Nanobody variants against nitrogen regulatory protein P-II

The target is bacterial nitrogen regulatory protein P-II: MIRVVCFIRPHRLEPVKSAISALGISGLSVSDVRGTGNSPERADFFGGDEGVVALPIRARLEVVVPDDMVDTVTDAIVETAQTGEPGDGKIFLERVIDAVRIRTEERGEEAV

The starting nanobody, numbered sequentially along its chain: EVQLVESGGGLVQPGGSLRLSCAASGFTFSYNPMSWVRQAPGKGLEWIGRIMIQGTINYNPSLKSLVTISRDNSKNTLYLQMNSLRAEDTATYYCARAKRGPKRTVDRESFYWGQGTTVTVSS

Modelled complex:
Amino acid sequence: MIRVVCFIRPHRLEPVKSAISALGISGLSVSDVRGTGNSPERADFFGGDEGVVALPIRARLEVVVPDDMVDTVTDAIVETAQTGEPGDGKIFLERVIDAVRIRTEERGEEAV
Amino acid sequence: EVQLVESGGGLVQPGGSLRLSCAASGFTFSYNPMSWVRQAPGKGLEWIGRIMIQGTINYNPSLKSLVTISRDNSKNTLYLQMNSLRAEDTATYYCARAKRGPKRTVDRESFYWGQGTTVTVSS
């Protein structure tokens, strides 16, 4: 099992969610986060102070998928999130050693 | 095993049109981006473009006006429509699939390849 964690432009969240759902994958988690990545954006503040680095909001999306779906899911995320401009975001892949469904105590892929 | 079989090549006159097909098997076609690549005699590989899972297409900018990539997931088939063909479009045309997730660049070791189909543009 692999946890797919991506940080994407907020406006791309819905297309990304739809693409993953079309693959028959459920259990997405979404949060709003702030970060600079490798290409920090600058914002003008009142009075034109350029010394402050803005932390723009990004969508963080997480989903745990079977190993054989990792490439398909990452392709789908890139297709729907990519604009070609700096700040498109990143995908991180994390090995999940086990999962436990709290209600039933099912373990592994069955718990996901 | 992954199998890619190109067809539809042949001799065509300058200014003509041709549609190439690639029959795919041994993997879930609809889950995979697919690429077209060509190699002119004595030249290196030239990436033509890639069609993604939901149908988004990335073209080589120098070829964008000449080609259209499409796919039919119900038939496991990738297509390349070529128009206004010129002698310089003479090449072997390959269907290709990346072995790992997102990859726009092409190299022989990172892709599954078909046998190719030859297109000759000559009067």
């Amino acid at each position: 099992m692999i946890r797919v964690v991506c940080f994407i432009r907020p406006h791309r969240l819905e297309p990304v969610k739809s693409a993953i759902s079309a693959l028959g994958i459920s259990g997405l988690s979404v949060s709003d986060v702030r970060g600079t990545g490798n290409s920090p954006e600058r914002a003008d503040f009142f009075g034109g102070d350029e010394g402050v680095v803005a932390l723009p909001i990004r969508a963080r999306l997480e989903v745990v998928v079977p190993d054989d779906m990792v490439d398909t899911v990452t392709d789908a995320i890139v297709e729907t999130a990519q604009t070609g401009e700096p700040g498109d975001g990143k995908i991180f892949l994390e090995r999940v050693i086990d999962a436990v469904r709290i209600r039933t105590e099912e373990r592994g892929e069955e718990a996901v | 095993e992954v199998q890619l079989v190109e067809s539809g090549g042949g001799l065509v006159q300058p200014g003509g049109s041709l549609r190439l097909s690639c029959a795919a098997s041994g993997f879930t076609f609809s889950y995979n981006p697919m690429s077209w690549v060509r190699q002119a005699p004595g030249k290196g590989l030239e990436w033509i473009g890639r069609i993604m899972i939901q149908g988004t297409i990335n073209y080589n900018p120098s070829l964008k006006s000449l080609v259209t990539i499409s796919r039919d997931n119900s038939k496991n088939t990738l297509y390349l429509q070529m128009n206004s063909l010129r002698a310089e479009d003479t090449a072997t045309y390959y269907c290709a699939r990346a072995k790992r997730g997102p990859k726009r660049t092409v190299d022989r070791e990172s892709f599954y390849w078909g046998q190719g189909t030859t297109v000759t543009v000559s009067s």

All structures and binding changes here are computed predictions, not laboratory measurements.

The binder's Pro33, in CDR1, rests against target Asp75. What does P33H do to the starting design?

Result: The variant ranks far worse, and the model cannot place it reliably. An imidazole ring may be too bulky for the space proline fills.

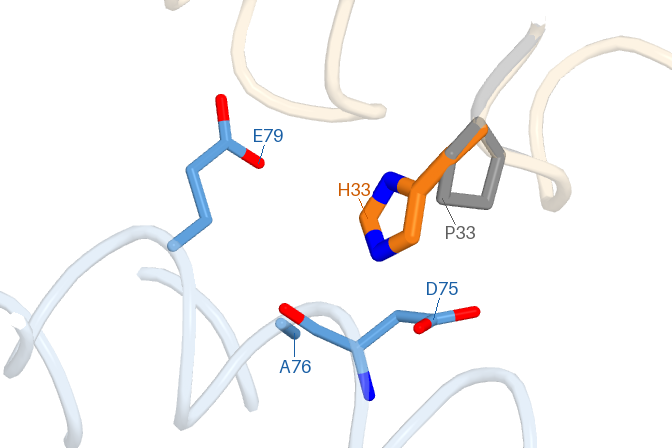
P33H overlaid on the earlier pose, with the old side chain gray, the new one orange and target Asp75, Ala76 and Glu79 blue. These views use one predicted model apiece and draw its polar contacts as dashes; the description keeps to bonds found in a majority of the models.

Binder Thr56 touches target Glu79 and hydrogen-bonds to it through backbone and side chain, while binder Arg100 grazes target Asp71. How does T56I/R100G fare?

Result: Predicted affinity is far lower, with no dependable pose. Losing the threonine hydroxyl could matter, but the two mutations' effects cannot be separated.

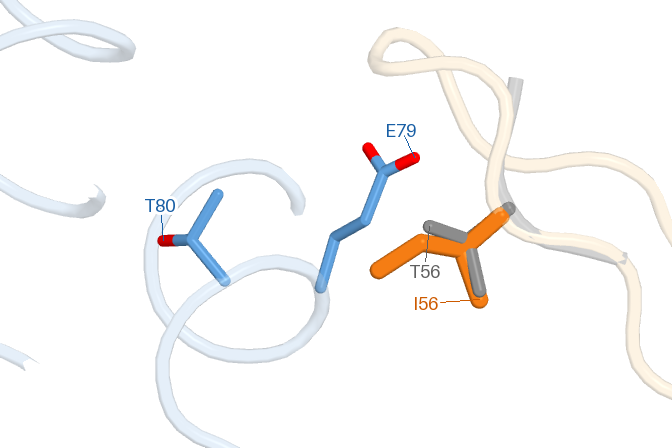
T56I overlaid on the earlier pose, near target Glu79 and Thr80.

In CDR3, Pro102 lies against target Thr74, Asp75 and Val78. What follows from P102A?

Result: This is a much poorer predicted binder, and its placement is uncertain. Alanine probably covers too little of this patch.

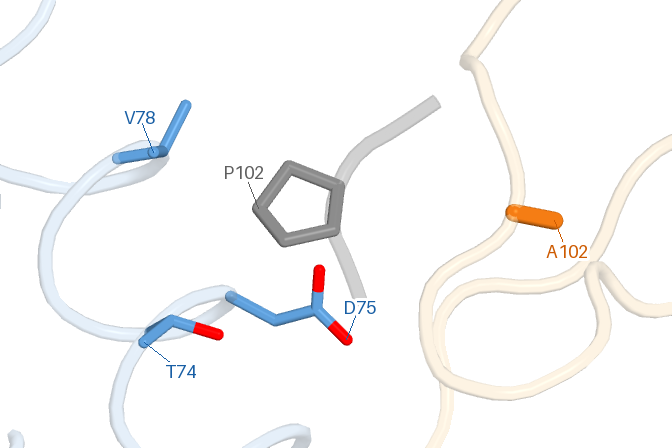
P102A overlaid on the earlier pose, beside target Thr74, Asp75 and Val78.

The hydroxyl of binder Thr56 hydrogen-bonds to target Glu79. What about T56D?

Result: The mutation is computed to be strongly unfavorable, leaving no trustworthy pose. A negative aspartate would plausibly repel the glutamate.

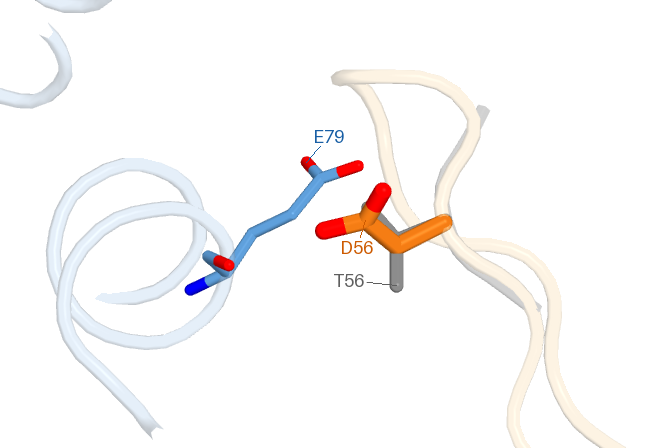
T56D overlaid on the earlier pose, beside target Glu79.

Arg104, in CDR3, hydrogen-bonds to target Gln82. How does R104Y compare?

Result: It ranks far worse. Tyrosine may not reproduce arginine's flexible reach or charge, though there are no reliable new contacts to confirm this.

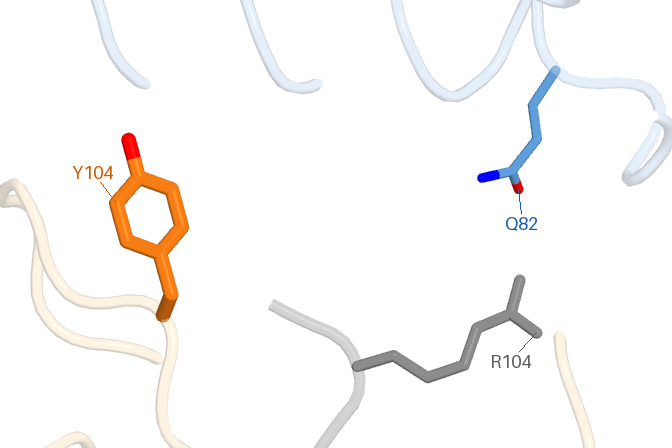
R104Y overlaid on the earlier pose, near target Gln82.

What happens with P102W, where the binder's proline meets target Thr74, Asp75 and Val78?

Result: By the model, the variant is far less likely to bind, and no convincing complex emerges. The indole is probably too large. The start remains the running best.

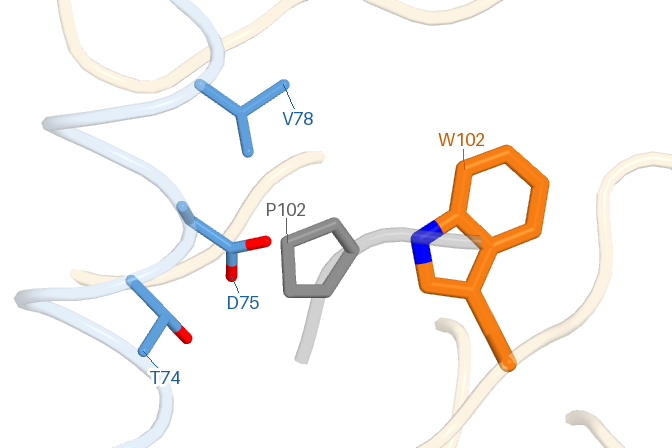
P102W overlaid on the earlier pose, beside target Thr74, Asp75 and Val78.

How does P102I fare against that same patch of target Thr74, Asp75 and Val78?

Result: Predicted affinity is higher, and this becomes the running best. Ile102 contacts target Asp75 and Val78 and forms a backbone hydrogen bond to Asp75, although hydrogen bonds from binder Gly101 to target Asp71 and binder Arg104 to target Gln82 disappear. Unlike proline, isoleucine has a backbone NH, but so do alanine and tryptophan, so its size and branched shape probably matter too.

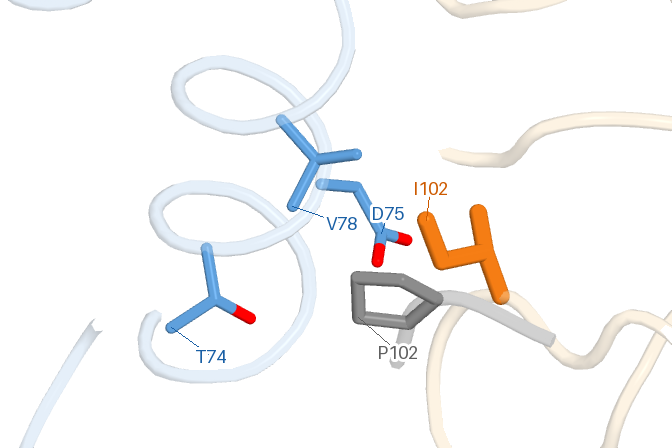
P102I beside target Thr74, Asp75 and Val78.

Gln54, in CDR2, touches target Ala19 and Glu79, with a backbone hydrogen bond to the latter. What does Q54F do?

Result: The variant is a far better predicted binder, and Q54F joins P102I in the running best. Phe54 keeps those interactions and also reaches target Ala22, Leu23 and Ala76, while binder Ile53 gains contact with Ala76. The ring appears to cover a nonpolar patch between helices that polar glutamine suits less well.

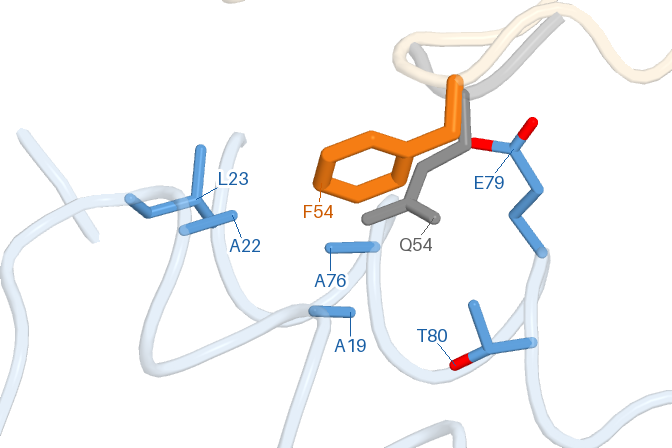
Q54F among target Ala19, Ala22, Leu23, Ala76 and Glu79.

Val106, in CDR3, has no persistent contact with the target. What is the effect of V106I?

Result: Predicted affinity is about the same, and the mutation is not kept. Isoleucine also stays off the target, which presumably explains why.

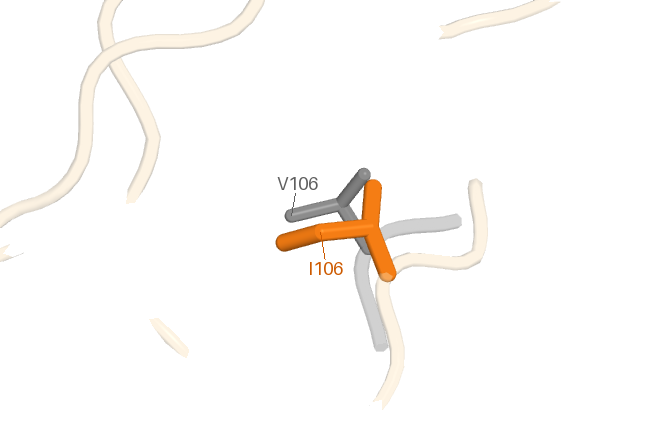
V106I, with no target residue near enough to draw.

Binder Gly101 only brushes target Asp71 and Asp75. How does G101H rank?

Result: It ranks worse. His101 settles against target Asp71, but target Asp75 loses its packing with binder Ile53 and its hydrogen bond from binder Ile102. Making room for a side chain may shift the loop.

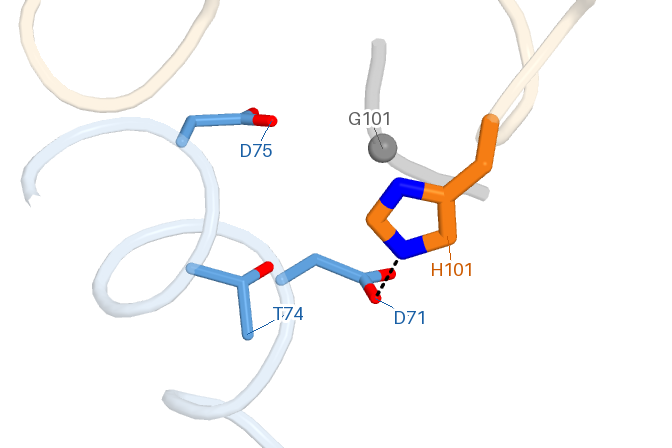
G101H near target Asp71, Thr74 and Asp75.

Binder Pro33 and Ile102 both touch target Asp75, and Ile102 also hydrogen-bonds to it and meets target Val78. What comes of P33A/I102A?

Result: The pair is computed to be strongly unfavorable. Ala33 hardly reaches Asp75 and Ala102 disengages, while binder Met52 and Arg100 gain contact with target Asp75 and Asp71, respectively. Lost packing is a likely cause, though neither mutation can be blamed alone.

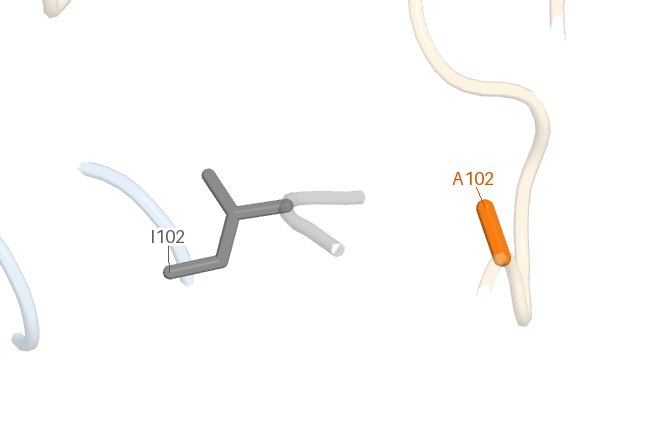
I102A, with the old binder overlaid on the new pose and no target residue near enough to draw.

What if I102H replaces the binder isoleucine lying against target Asp75 and Val78?

Result: Predicted affinity is lower. His102 holds no lasting contact, and binder Ile53 comes away from target Ala76. A flat, polar ring seems a poor substitute for an aliphatic chain beside valine.

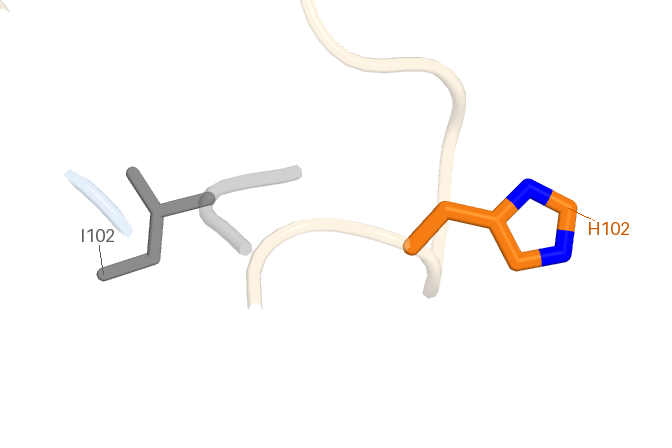
I102H, with the old binder overlaid on the new pose and no target residue in range.

With binder Ile102 still on target Asp75 and Val78, how does I102F compare?

Result: It is a poorer predicted binder. Phe102 fails to engage the target consistently, and binder Ile53 again loses target Ala76. Hydrophobicity alone is apparently not enough here.

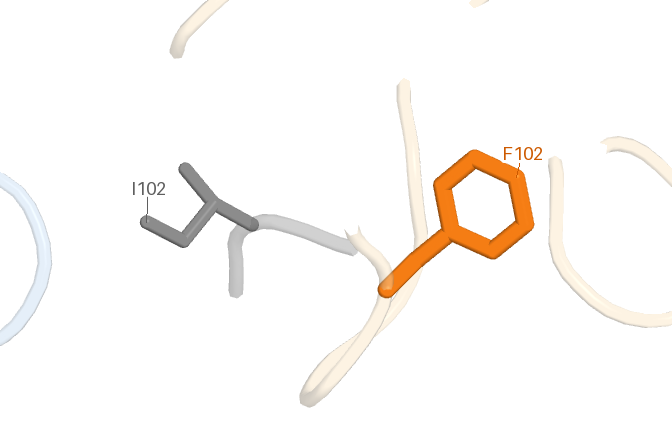
I102F, with the old binder overlaid on the new pose and no target residue in range.

Gly55, in CDR2, makes a backbone hydrogen bond to target Glu79. What does G55E change?

Result: The variant ranks about level and is not carried forward. Glu55 retains the bond, though binder Phe54 loses touch with target Ala76. The added charge may be tolerated because this position works through its backbone.

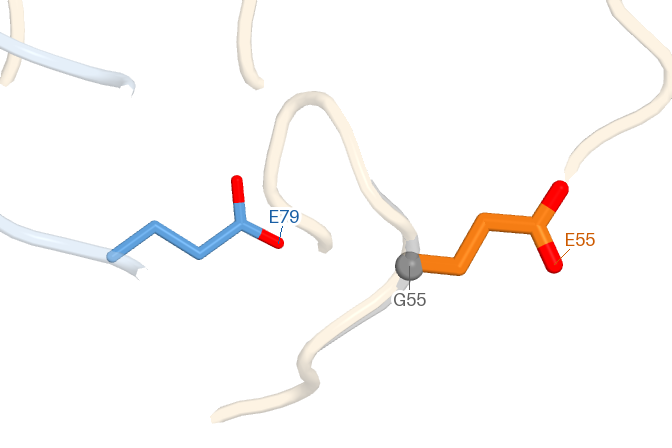
G55E beside target Glu79.

Binder Phe54 covers target Ala19, Ala22, Leu23, Ala76 and Glu79. How does F54M fare?

Result: By the model, it is less likely to bind. Met54 keeps the backbone bond to Glu79 but misses Ala22 and Ala76, and binder Ile53 loses target Asp75. A slender, flexible chain probably covers the patch less fully than a ring.

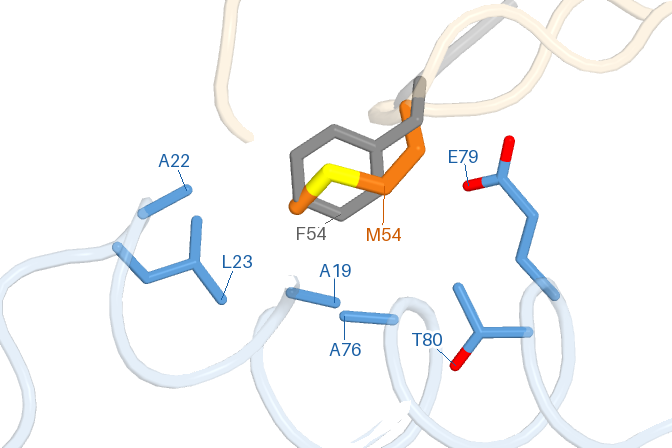
F54M among target Ala19, Ala22, Leu23, Ala76 and Glu79.

Binder Ile53 sits against target Thr72, Asp75 and Ala76 and, like its neighbor Gly55, makes a backbone hydrogen bond to target Glu79. What follows from I53A/G55V?

Result: Predicted affinity is far lower. Both bonds survive, but Ala53 lacks isoleucine's packing, and binder Tyr31 loses its backbone hydrogen bond to target Thr72. Shortening Ile53 is a plausible cause, although valine could also strain the loop.

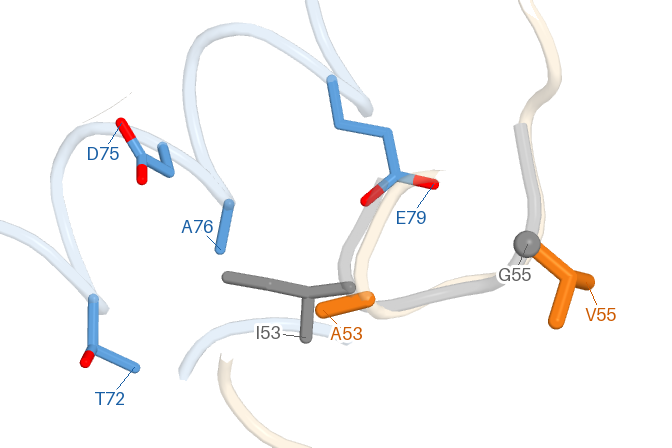
I53A/G55V near target Thr72, Asp75, Ala76 and Glu79.

Neither Asn32 in CDR1 nor Lys103 in CDR3 consistently touches the target. What does N32R/K103R do?

Result: The pair is computed to be favorable and enters the running best. Arg32 forms a salt bridge with target Asp71, while Arg103 stays unengaged. Binder Met52 gains contact with target Asp75, and binder Arg100 with Asp71. The charge pairing is the likelier explanation, but neither mutation is tested alone.

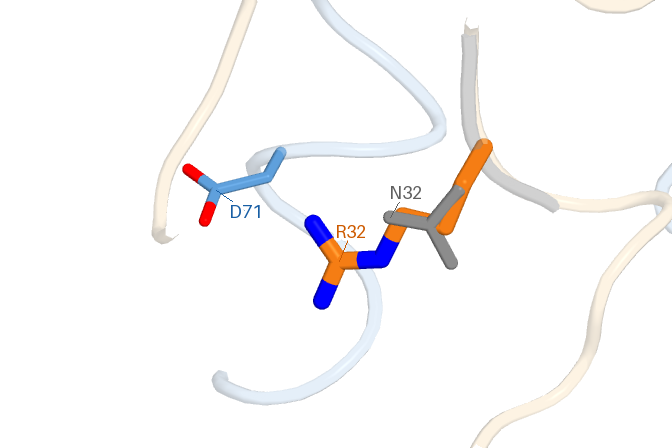
N32R beside target Asp71.

In this background, binder Ile102 still contacts target Asp75 and Val78. How does I102F rank here?

Result: It ranks worse. Phe102 keeps the backbone bond to Asp75 but loses isoleucine's packing, and binder Arg100 loses its packing and salt bridge with target Asp71. The ring may push CDR3 out of position.

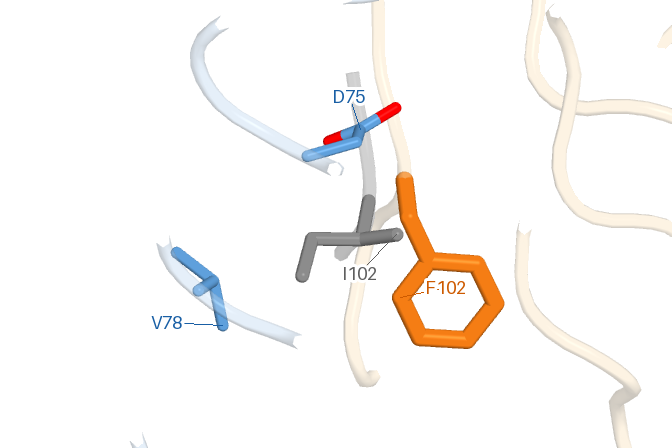
I102F beside target Asp75 and Val78.

The best design overall carries N32R/Q54F/P102I/K103R, ranks far better than the start and has a confidently predicted interface: EVQLVESGGGLVQPGGSLRLSCAASGFTFSYRPMSWVRQAPGKGLEWIGRIMIFGTINYNPSLKSLVTISRDNSKNTLYLQMNSLRAEDTATYYCARAKRGIRRTVDRESFYWGQGTTVTVSS

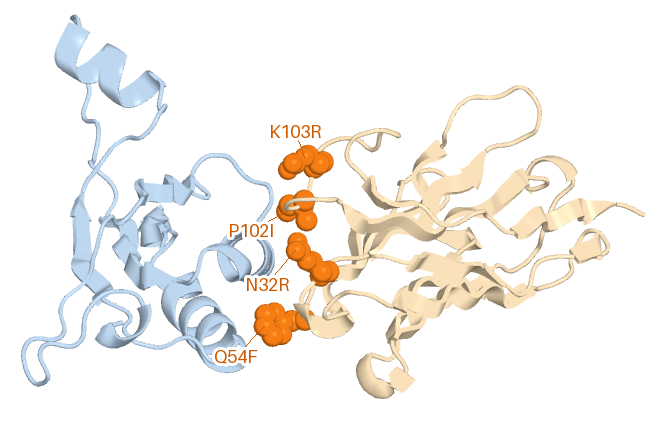
The final complex, with the target pale blue, the binder pale orange and side chains that differ from the start as orange spheres.

The predictions favor a binder that covers the nonpolar surface of this target's helices and satisfies the acidic residues alongside it. In CDR2, that means an aromatic Phe54 over target Ala19, Ala22, Leu23 and Ala76, an aliphatic Ile53 beside it, and hydrogen bonds to target Glu79 from the backbone of positions 53 to 56 and the Thr56 hydroxyl. In CDR1, Tyr31 lies on target Leu23, Met69 and Thr72, and compact Pro33 on target Asp75. Positive side chains at binder positions 32 and 100 pair with target Asp71, and binder position 102 does best with a medium-sized, branched isoleucine against target Asp75 and Val78.

On the binder, the predictions argue against aromatic rings or alanine at 102, histidine at 33 or 101, methionine or glutamine at 54, a negative charge at 56 and, at least in the starting design, tyrosine at 104. Glutamate at 55 and isoleucine at 106 make little predicted difference.